Nanobody design against a Steinernema autophagy-related protein

The target is an autophagy-related protein from the nematode Steinernema, or possibly one domain of it.

Target sequence: MQRVSVFQWEHSLKERLADAEHILTESSGERVPVVVERVSQSNLQPIIRKNHAIPVHWNFMTFIMFVRKWLRLKPEESLVCIVNETIPSMTTTMGEIYKSHKQEDKFVYFHYCEENVFG

The site lies mostly on the helices and loops near the target's N terminus, and the binder is a 116-residue nanobody.

Starting sequence: QVQLQESGGGLVQAGGSLRLSCAASGNISSKRRMGWYRQAPGKEREFVAGITDDQIYYADSVKGRFTISRDNAKNTVYLQMNSLKPEDTAVYYCAARTPHSDNWYWGQGTQVTVSS

In silico complex, binder last:
């Protein structure tokens, strides 16, 4: 089951490819293009700029901590980040996730929500 | 140069239906993205449904209950809203985007209120 992407609704494939290729070129491959979107039923704060360049060597745990900082989450507030309807291991690198899950626009898509919204 | 006018909002009881219309005027391309966003009091504007030449998009919260369609002859986009819930209460905005820019055109909005 594929989640709806507002980023894909708002931007054409040509525009998304240009953005992703710019990220890859400007970072000399040290960063990967990532889209981060809120699940529509979530009450978490939206991240206004959805497209990001994320270091390839970050593990998923580091990425989650970064998203928590973006959202200014309190310690008691839960966060789940999903790619292709799965949750990667905390030790998987963003480079590995990108290779496994990038889409035709050269972005990898994460959706976030509270744990109770996911389950 | 593009003007959008929503209509069809109103008060309805939970479980009911409404049909919103958005008439576009001005210089709008047939390949433009047209859709609906909504904004509840105290919340940020959120995507509801959108239509392009080749694809239809729905927010997960409305999938299966709302249907977007368009009539190209009338330059009008419709949102059929079924099984309405109190959380659907919001001002609904029609939106259109030009294909070569980040410019979005917005209507003035139409109020939808769903009572329990």
């Amino acid at each position: 089951m594929q989640r709806v992407s507002v980023f894909q609704w708002e931007h054409s494939l040509k525009e998304r490819l240009a953005d992703a290729e710019h990220i890859l070129t400007e970072s000399s491959g040290e960063r990967v293009p990532v889209v981060v979107e809120r699940v529509s039923q979530s009450n978490l704060q939206p991240i206004i700029r959805k497209n990001h360049a994320i270091p390839v060597h970050w593990n998923f745990m580091t990425f989650i901590m970064f998203v928590r900082k973006w959202l200014r989450l309190k310690p008691e507030e839960s966060l789940v980040c999903i790619v292709n309807e799965t949750i990667p291991s905390m030790t998987t690198t963003m480079g590995e996730i990108y290779k496994s899950h990038k889409q035709e626009d050269k972005f990898v898509y994460f959706h976030y929500c509270e744990e109770n919204v996911f389950g | 140069q593009v003007q959008l006018q929503e209509s069809g909002g109103g008060l309805v009881q939970a479980g009911g239906s409404l049909r919103l219309s958005c008439a576009a005027s001005g210089n709008i391309s047939s390949k433009r993205r047209m859709g609906w966003y909504r904004q509840a009091p105290g919340k940020e504007r959120e995507f509801v449904a959108g239509i392009t030449d080749d694809q239809i998009y729905y927010a997960d919260s409305v999938k299966g209950r709302f249907t977007i369609s368009r009539d190209n002859a009338k330059n009008t986009v419709y949102l059929q809203m079924n099984s309405l819930k109190p959380e659907d209460t919001a001002v609904y905005y029609c939106a259109a985007r030009t294909p070569h820019s980040d410019n979005w055109y917005w209507g003035q909005g139409t109020q939808v209120t769903v009572s329990s």

Numbering runs sequentially along each chain, without an antibody scheme. All structures and binding outcomes here are computed, not measured.

At the start, the binder's Arg33, Tyr37, Phe47, Thr52, Tyr57 and Trp104 surround target Trp9, while its Arg97, Glu46 and Asp60 form salt bridges with target Glu15, Arg38 and Arg3, respectively. Each candidate mutates the baseline, the best design so far, and is compared with it. Mutations are always in the binder.

Candidate 1. What comes of changing tyrosine 57 to glutamate and arginine 97 to glutamine? Result: Predicted binding is far weaker. In the baseline, Tyr57 in CDR2 rests against target Val4, Gln8 and Trp9, while Arg97 in CDR3 pairs with Glu15 and hydrogen-bonds to the Glu10 backbone. The candidate has no reliable pose, plausibly because it gives up both a ring and a positive charge.

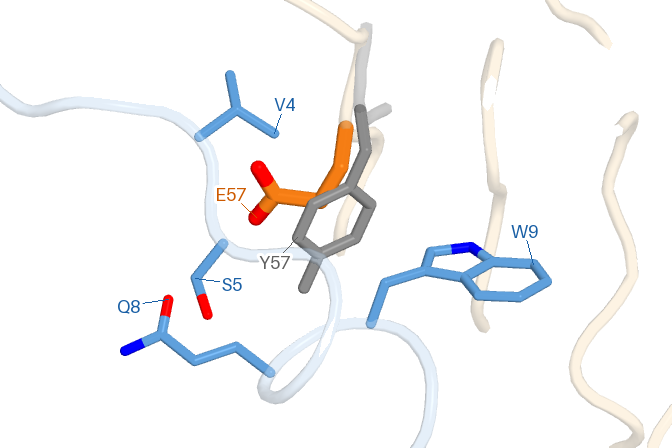
Tyrosine 57 to glutamate near target Val4, Gln8 and Trp9, with the old side chain gray, the new one orange and target residues blue. The close-ups each come from a single predicted structure, whose polar contacts are dashed; the text counts only contacts that most of the models share.

Candidate 2. How about tyrosine 57 to aspartate with tyrosine 58 to isoleucine, both in CDR2? Result: The pair ranks far worse, and the model cannot place it confidently. Tyr58 only grazes target Val4, so the likelier cost is replacing Tyr57's broad ring with a short, charged group.

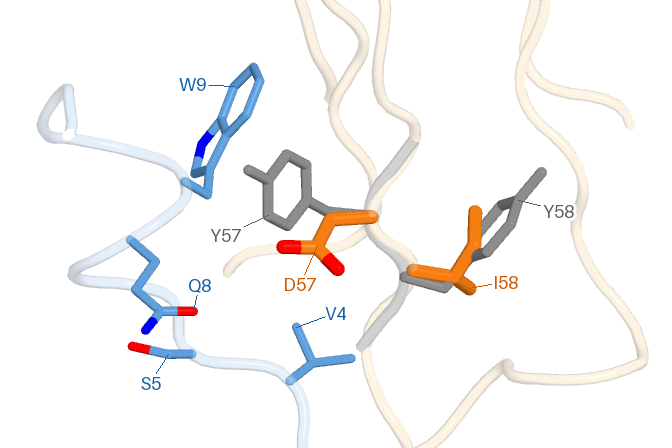
Tyrosine 57 to aspartate and tyrosine 58 to isoleucine, laid onto the baseline pose near target Val4, Gln8 and Trp9.

Candidate 3. What happens with glycine 35 to serine and proline 99 to aspartate? Result: By the model, this candidate is far less likely to bind, and its pose is uncertain. Gly35 in CDR1 just brushes target Trp9, and Pro99 in CDR3 has no lasting contact. Contacts explain little here, though serine may crowd Trp9 or losing proline may loosen the loop.

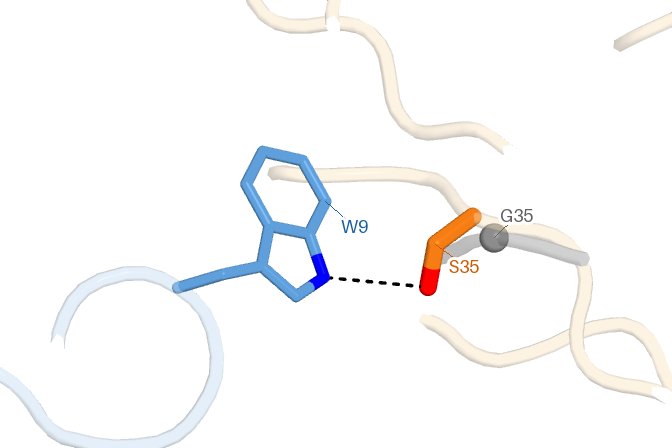
Glycine 35 to serine beside target Trp9.

Candidate 4. What follows from methionine 34 to tryptophan and tyrosine 57 to isoleucine? Result: The modelled interaction gets much weaker, with no dependable pose. Isoleucine is hydrophobic but lacks the flat face that Tyr57 offers target Trp9. Met34 in CDR1 hardly meets Trp9, but extra bulk there could disturb the binder's fold.

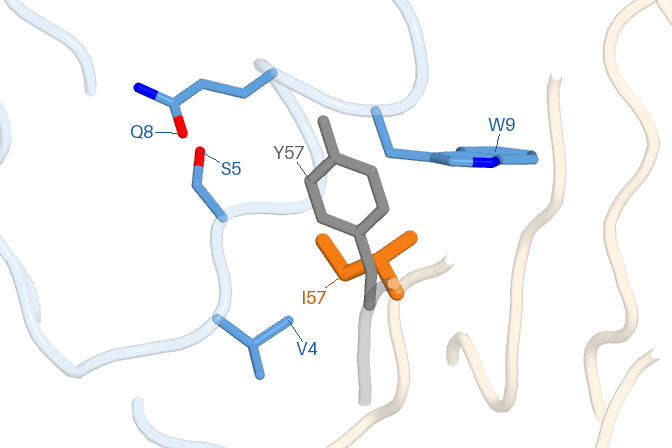
Tyrosine 57 to isoleucine near target Val4, Gln8 and Trp9.

Candidate 5. How do arginine 97 to lysine and tryptophan 104 to phenylalanine, both in CDR3, fare? Result: Predicted binding is weaker. Lys97 keeps the salt bridge to target Glu15 and the hydrogen bond to the Glu10 backbone, and also leans on Glu10. Phe104 lies against Trp9 and Glu10, as Trp104 does. The contacts therefore leave the drop unexplained, although the smaller groups may fit less snugly.

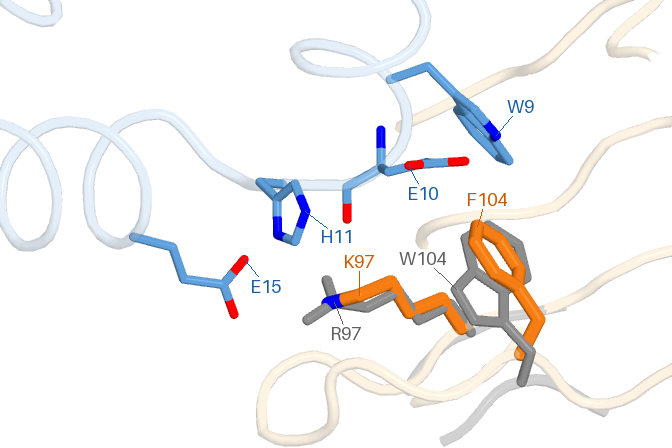
Arginine 97 to lysine and tryptophan 104 to phenylalanine near target Trp9, Glu10 and Glu15.

Candidate 6. What about arginine 33 to glycine and alanine 59 to valine? Result: The mutations are predicted to impair binding, and the pose becomes uncertain. Arg33 in CDR1 lies along target Trp9 and hydrogen-bonds to its backbone, roles that need a side chain. That loss seems the likelier cause, since Ala59 in CDR2 only skims target Ser40.

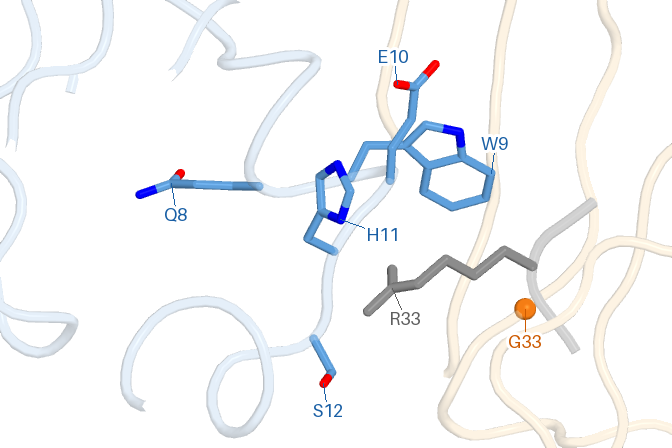
Arginine 33 to glycine near target Gln8, Trp9 and Glu10.

Candidate 7. What is the effect of glycine 35 to phenylalanine with tyrosine 57 to tryptophan? Result: This candidate ranks far worse and finds no settled pose. Tryptophan keeps an aromatic face at position 57, whereas phenylalanine adds a whole ring where Gly35 sits close to target Trp9. Crowding at 35 is plausible, though this pair alone cannot show it.

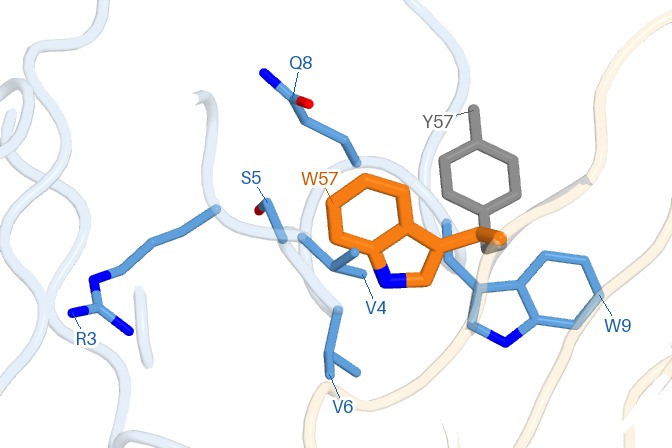
Tyrosine 57 to tryptophan, laid onto the baseline pose near target Val4, Gln8 and Trp9.

Candidate 8. What do arginine 33 to tryptophan and tyrosine 57 to isoleucine do? Result: Binding is far less likely, by the model, and no trustworthy pose emerges. Two neighbors of target Trp9 change at once. A rigid indole may be unable to copy Arg33's reach to the backbone, and isoleucine again removes the ring at 57.

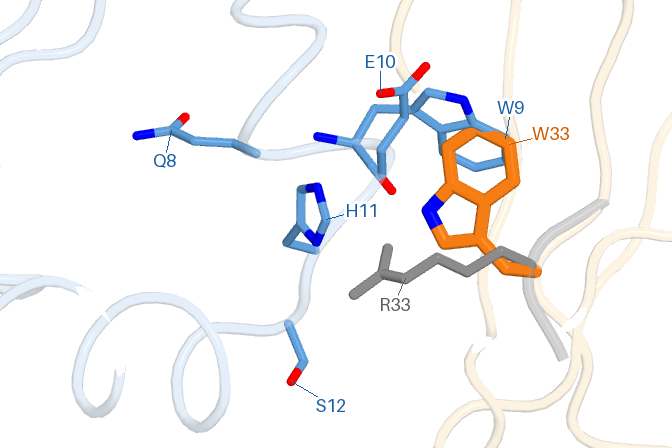
Arginine 33 to tryptophan, laid onto the baseline pose near target Gln8, Trp9 and Glu10.

Candidate 9. Where do methionine 34 to phenylalanine and arginine 97 to serine lead? Result: Predicted binding is much weaker, and the placement is unreliable. Short, neutral serine cannot reproduce Arg97's salt bridge to target Glu15. Added bulk at 34, on the fringe of Trp9, may also contribute.

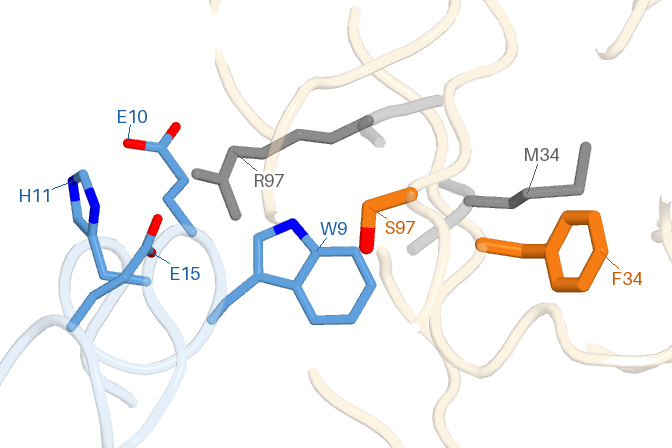
Arginine 97 to serine and methionine 34 to phenylalanine near target Trp9, Glu10 and Glu15.

Candidate 10. What if the mutations are methionine 34 to phenylalanine and tryptophan 104 to methionine? Result: The modelled interaction gets far weaker, leaving no clear pose. Flexible methionine probably covers target Trp9 and Glu10 less well than Trp104 does. However, Phe34 also appears in candidate 9 and could share the blame.

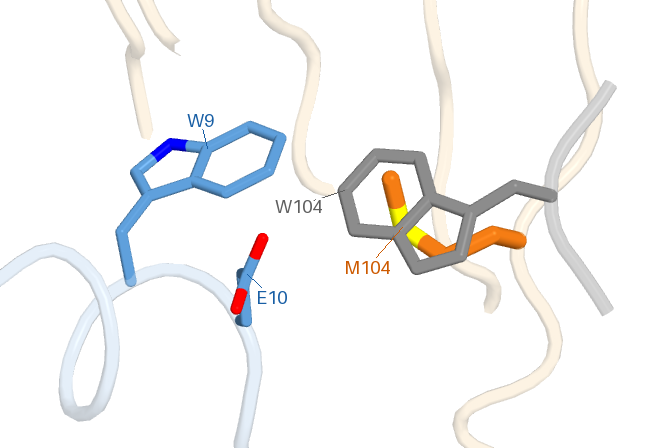
Tryptophan 104 to methionine beside target Trp9 and Glu10.

Candidate 11. How does the binder fare with tyrosine 57 to arginine and tryptophan 104 to histidine? Result: It ranks far worse, without a credible pose. Both original rings press on target Trp9, and their more polar replacements probably shelter its indole poorly.

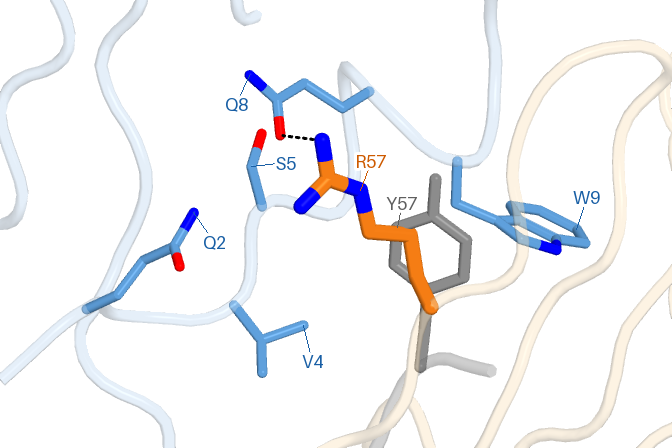
Tyrosine 57 to arginine near target Val4, Gln8 and Trp9.

Candidate 12. What results from glycine 50 to proline and arginine 97 to tyrosine? Result: The pair is predicted to impair binding severely, and the model settles on no pose. Tyrosine lacks the charge that pairs Arg97 with target Glu15. Gly50 in CDR2 has only a glancing contact with Trp9, but proline could distort the backbone there.

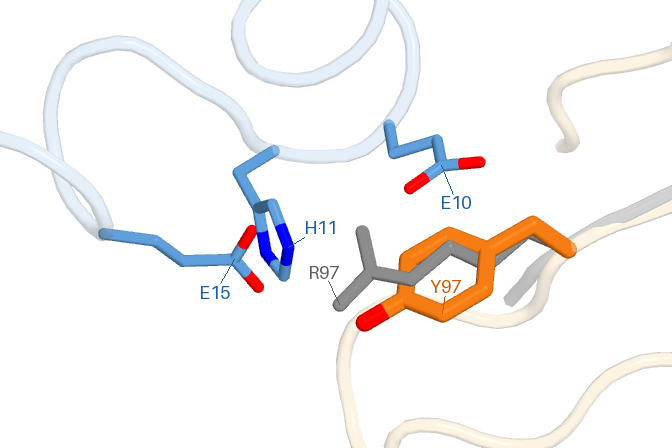
Arginine 97 to tyrosine, laid onto the baseline pose near target Glu10, His11 and Glu15.

Candidate 13. What about tyrosine 57 to histidine with alanine 59 to valine? Result: Predicted binding is far weaker, and the pose is in doubt. Histidine's ring may be too small and polar to replace Tyr57 against target Val4, Gln8 and Trp9. Valine at 59, near target Ser40, is never tested alone, so its share is unknown.

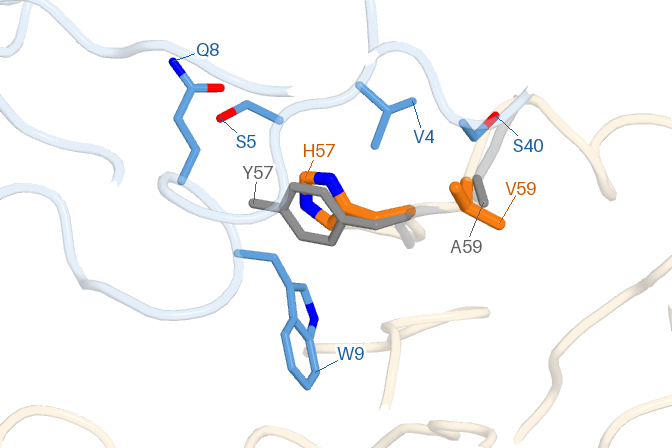
Tyrosine 57 to histidine and alanine 59 to valine near target Val4, Trp9 and Ser40.

Candidate 14. What comes of isoleucine 51 to aspartate and serine 101 to arginine? Result: The candidate is more likely to bind, by the model, and becomes the baseline with both mutations. Position 51 in CDR2 only brushes target Trp9 before and after, and position 101 in CDR3 has no persistent contact either way. Binder Glu46 even loses its salt bridge to target Arg38, so these contacts do not explain the gain.

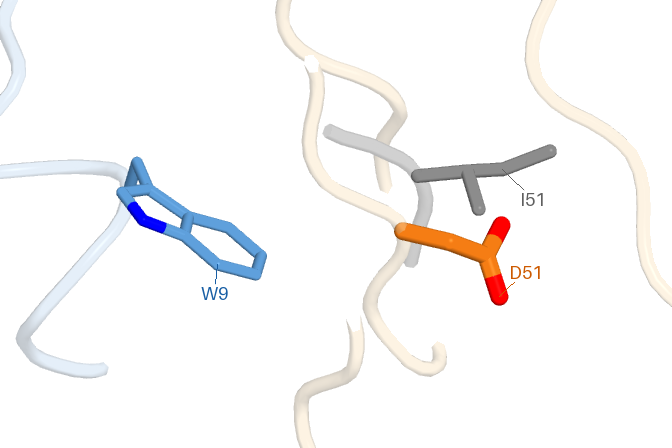
Isoleucine 51 to aspartate beside target Trp9.

Candidate 15. What happens with arginine 33 to asparagine and threonine 52 to lysine? Result: The modelled interaction gets much weaker, with no secure pose, so the baseline stands. In that baseline, Arg33 hydrogen-bonds to the backbone of target Gln8 and Trp9, and both it and Thr52 in CDR2 flank the Trp9 side chain. Asparagine may be too short for this role, and lysine too long and charged beside the indole.

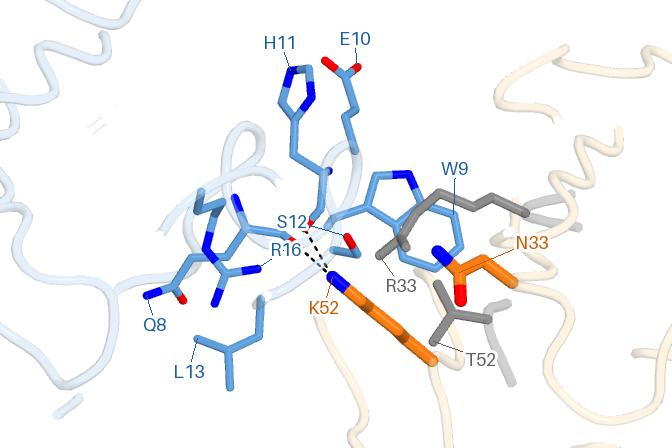
Arginine 33 to asparagine and threonine 52 to lysine near target Gln8, Trp9 and Glu10.

Candidate 16. How do aspartate 51 to isoleucine and aspartate 102 to arginine fare? Result: Predicted binding is stronger, and both mutations enter the baseline. Asp102 in CDR3 has no stable contact, but Arg102 lies against target Glu15 and forms a salt bridge with Asp19. Reversing the charge beside this acidic helix probably helps, although the return to Ile51, still only skimming Trp9, may count too. Elsewhere, binder Glu46 regains its bridge to target Arg38, and Arg33 loses its bond to Gln8.

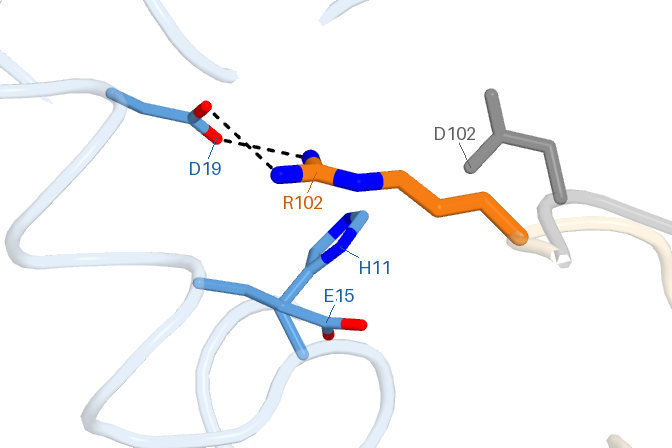
Aspartate 102 to arginine near target His11, Glu15 and Asp19.

Candidate 17. What is the effect of isoleucine 56 to leucine and tyrosine 57 to tryptophan? Result: The pair is predicted to improve binding, and both mutations are kept. Position 56 in CDR2 stays clear of steady contact, while Trp57 rests on target Gln8 and Trp9 and gives up Val4. Binder Arg33 gains contact with Glu10, but Asp60 loses its salt bridge to Arg3 and Ser61 its backbone hydrogen bond to Ser40. The larger ring may cover Trp9 better, which would point to Phe35 as the trouble in candidate 7.

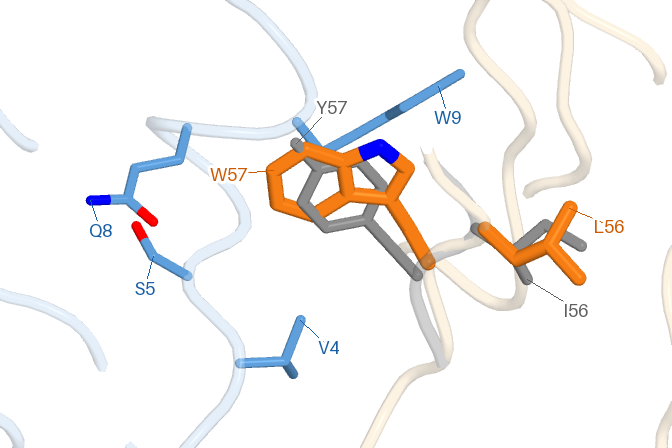
Tyrosine 57 to tryptophan and isoleucine 56 to leucine near target Val4, Gln8 and Trp9.

Candidate 17 is the best design overall. It ranks far better than the start, has a confidently predicted interface, and differs by Leu56, Trp57, Arg101 and Arg102.

Final sequence: QVQLQESGGGLVQAGGSLRLSCAASGNISSKRRMGWYRQAPGKEREFVAGITDDQLWYADSVKGRFTISRDNAKNTVYLQMNSLKPEDTAVYYCAARTPHRRNWYWGQGTQVTVSS

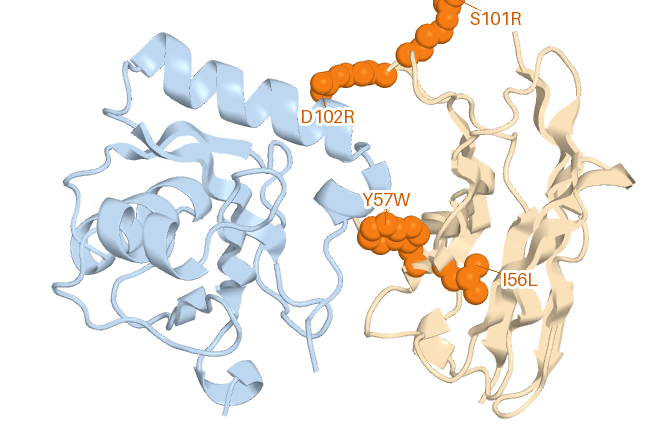
The final complex, with the target pale blue, the binder pale orange and side chains that differ from the start as orange spheres.

What does this target want from a binder? Chiefly, the predictions favor a close enclosure for target Trp9. That means large aromatic side chains at binder positions 57 (tryptophan or tyrosine) and 104 (tryptophan), and a long arginine at 33 that reaches the target backbone. Thr52 and framework Phe47 and Tyr37 complete the enclosure, with Tyr37 hydrogen-bonding to Trp9 and Glu10. The predictions also favor positive charge facing the acidic helix, with Arg97 paired to target Glu15 and Arg102 to Asp19. Outlying salt bridges to target Arg3 and Arg38 seem more dispensable.

The predictions disfavor small, charged or nonaromatic replacements for the two rings, loss of arginine at 33 or 97, bulk at 34, and replacement of the glycines at 35 and 50. Because every candidate carries two mutations, these preferences for individual positions remain inferences.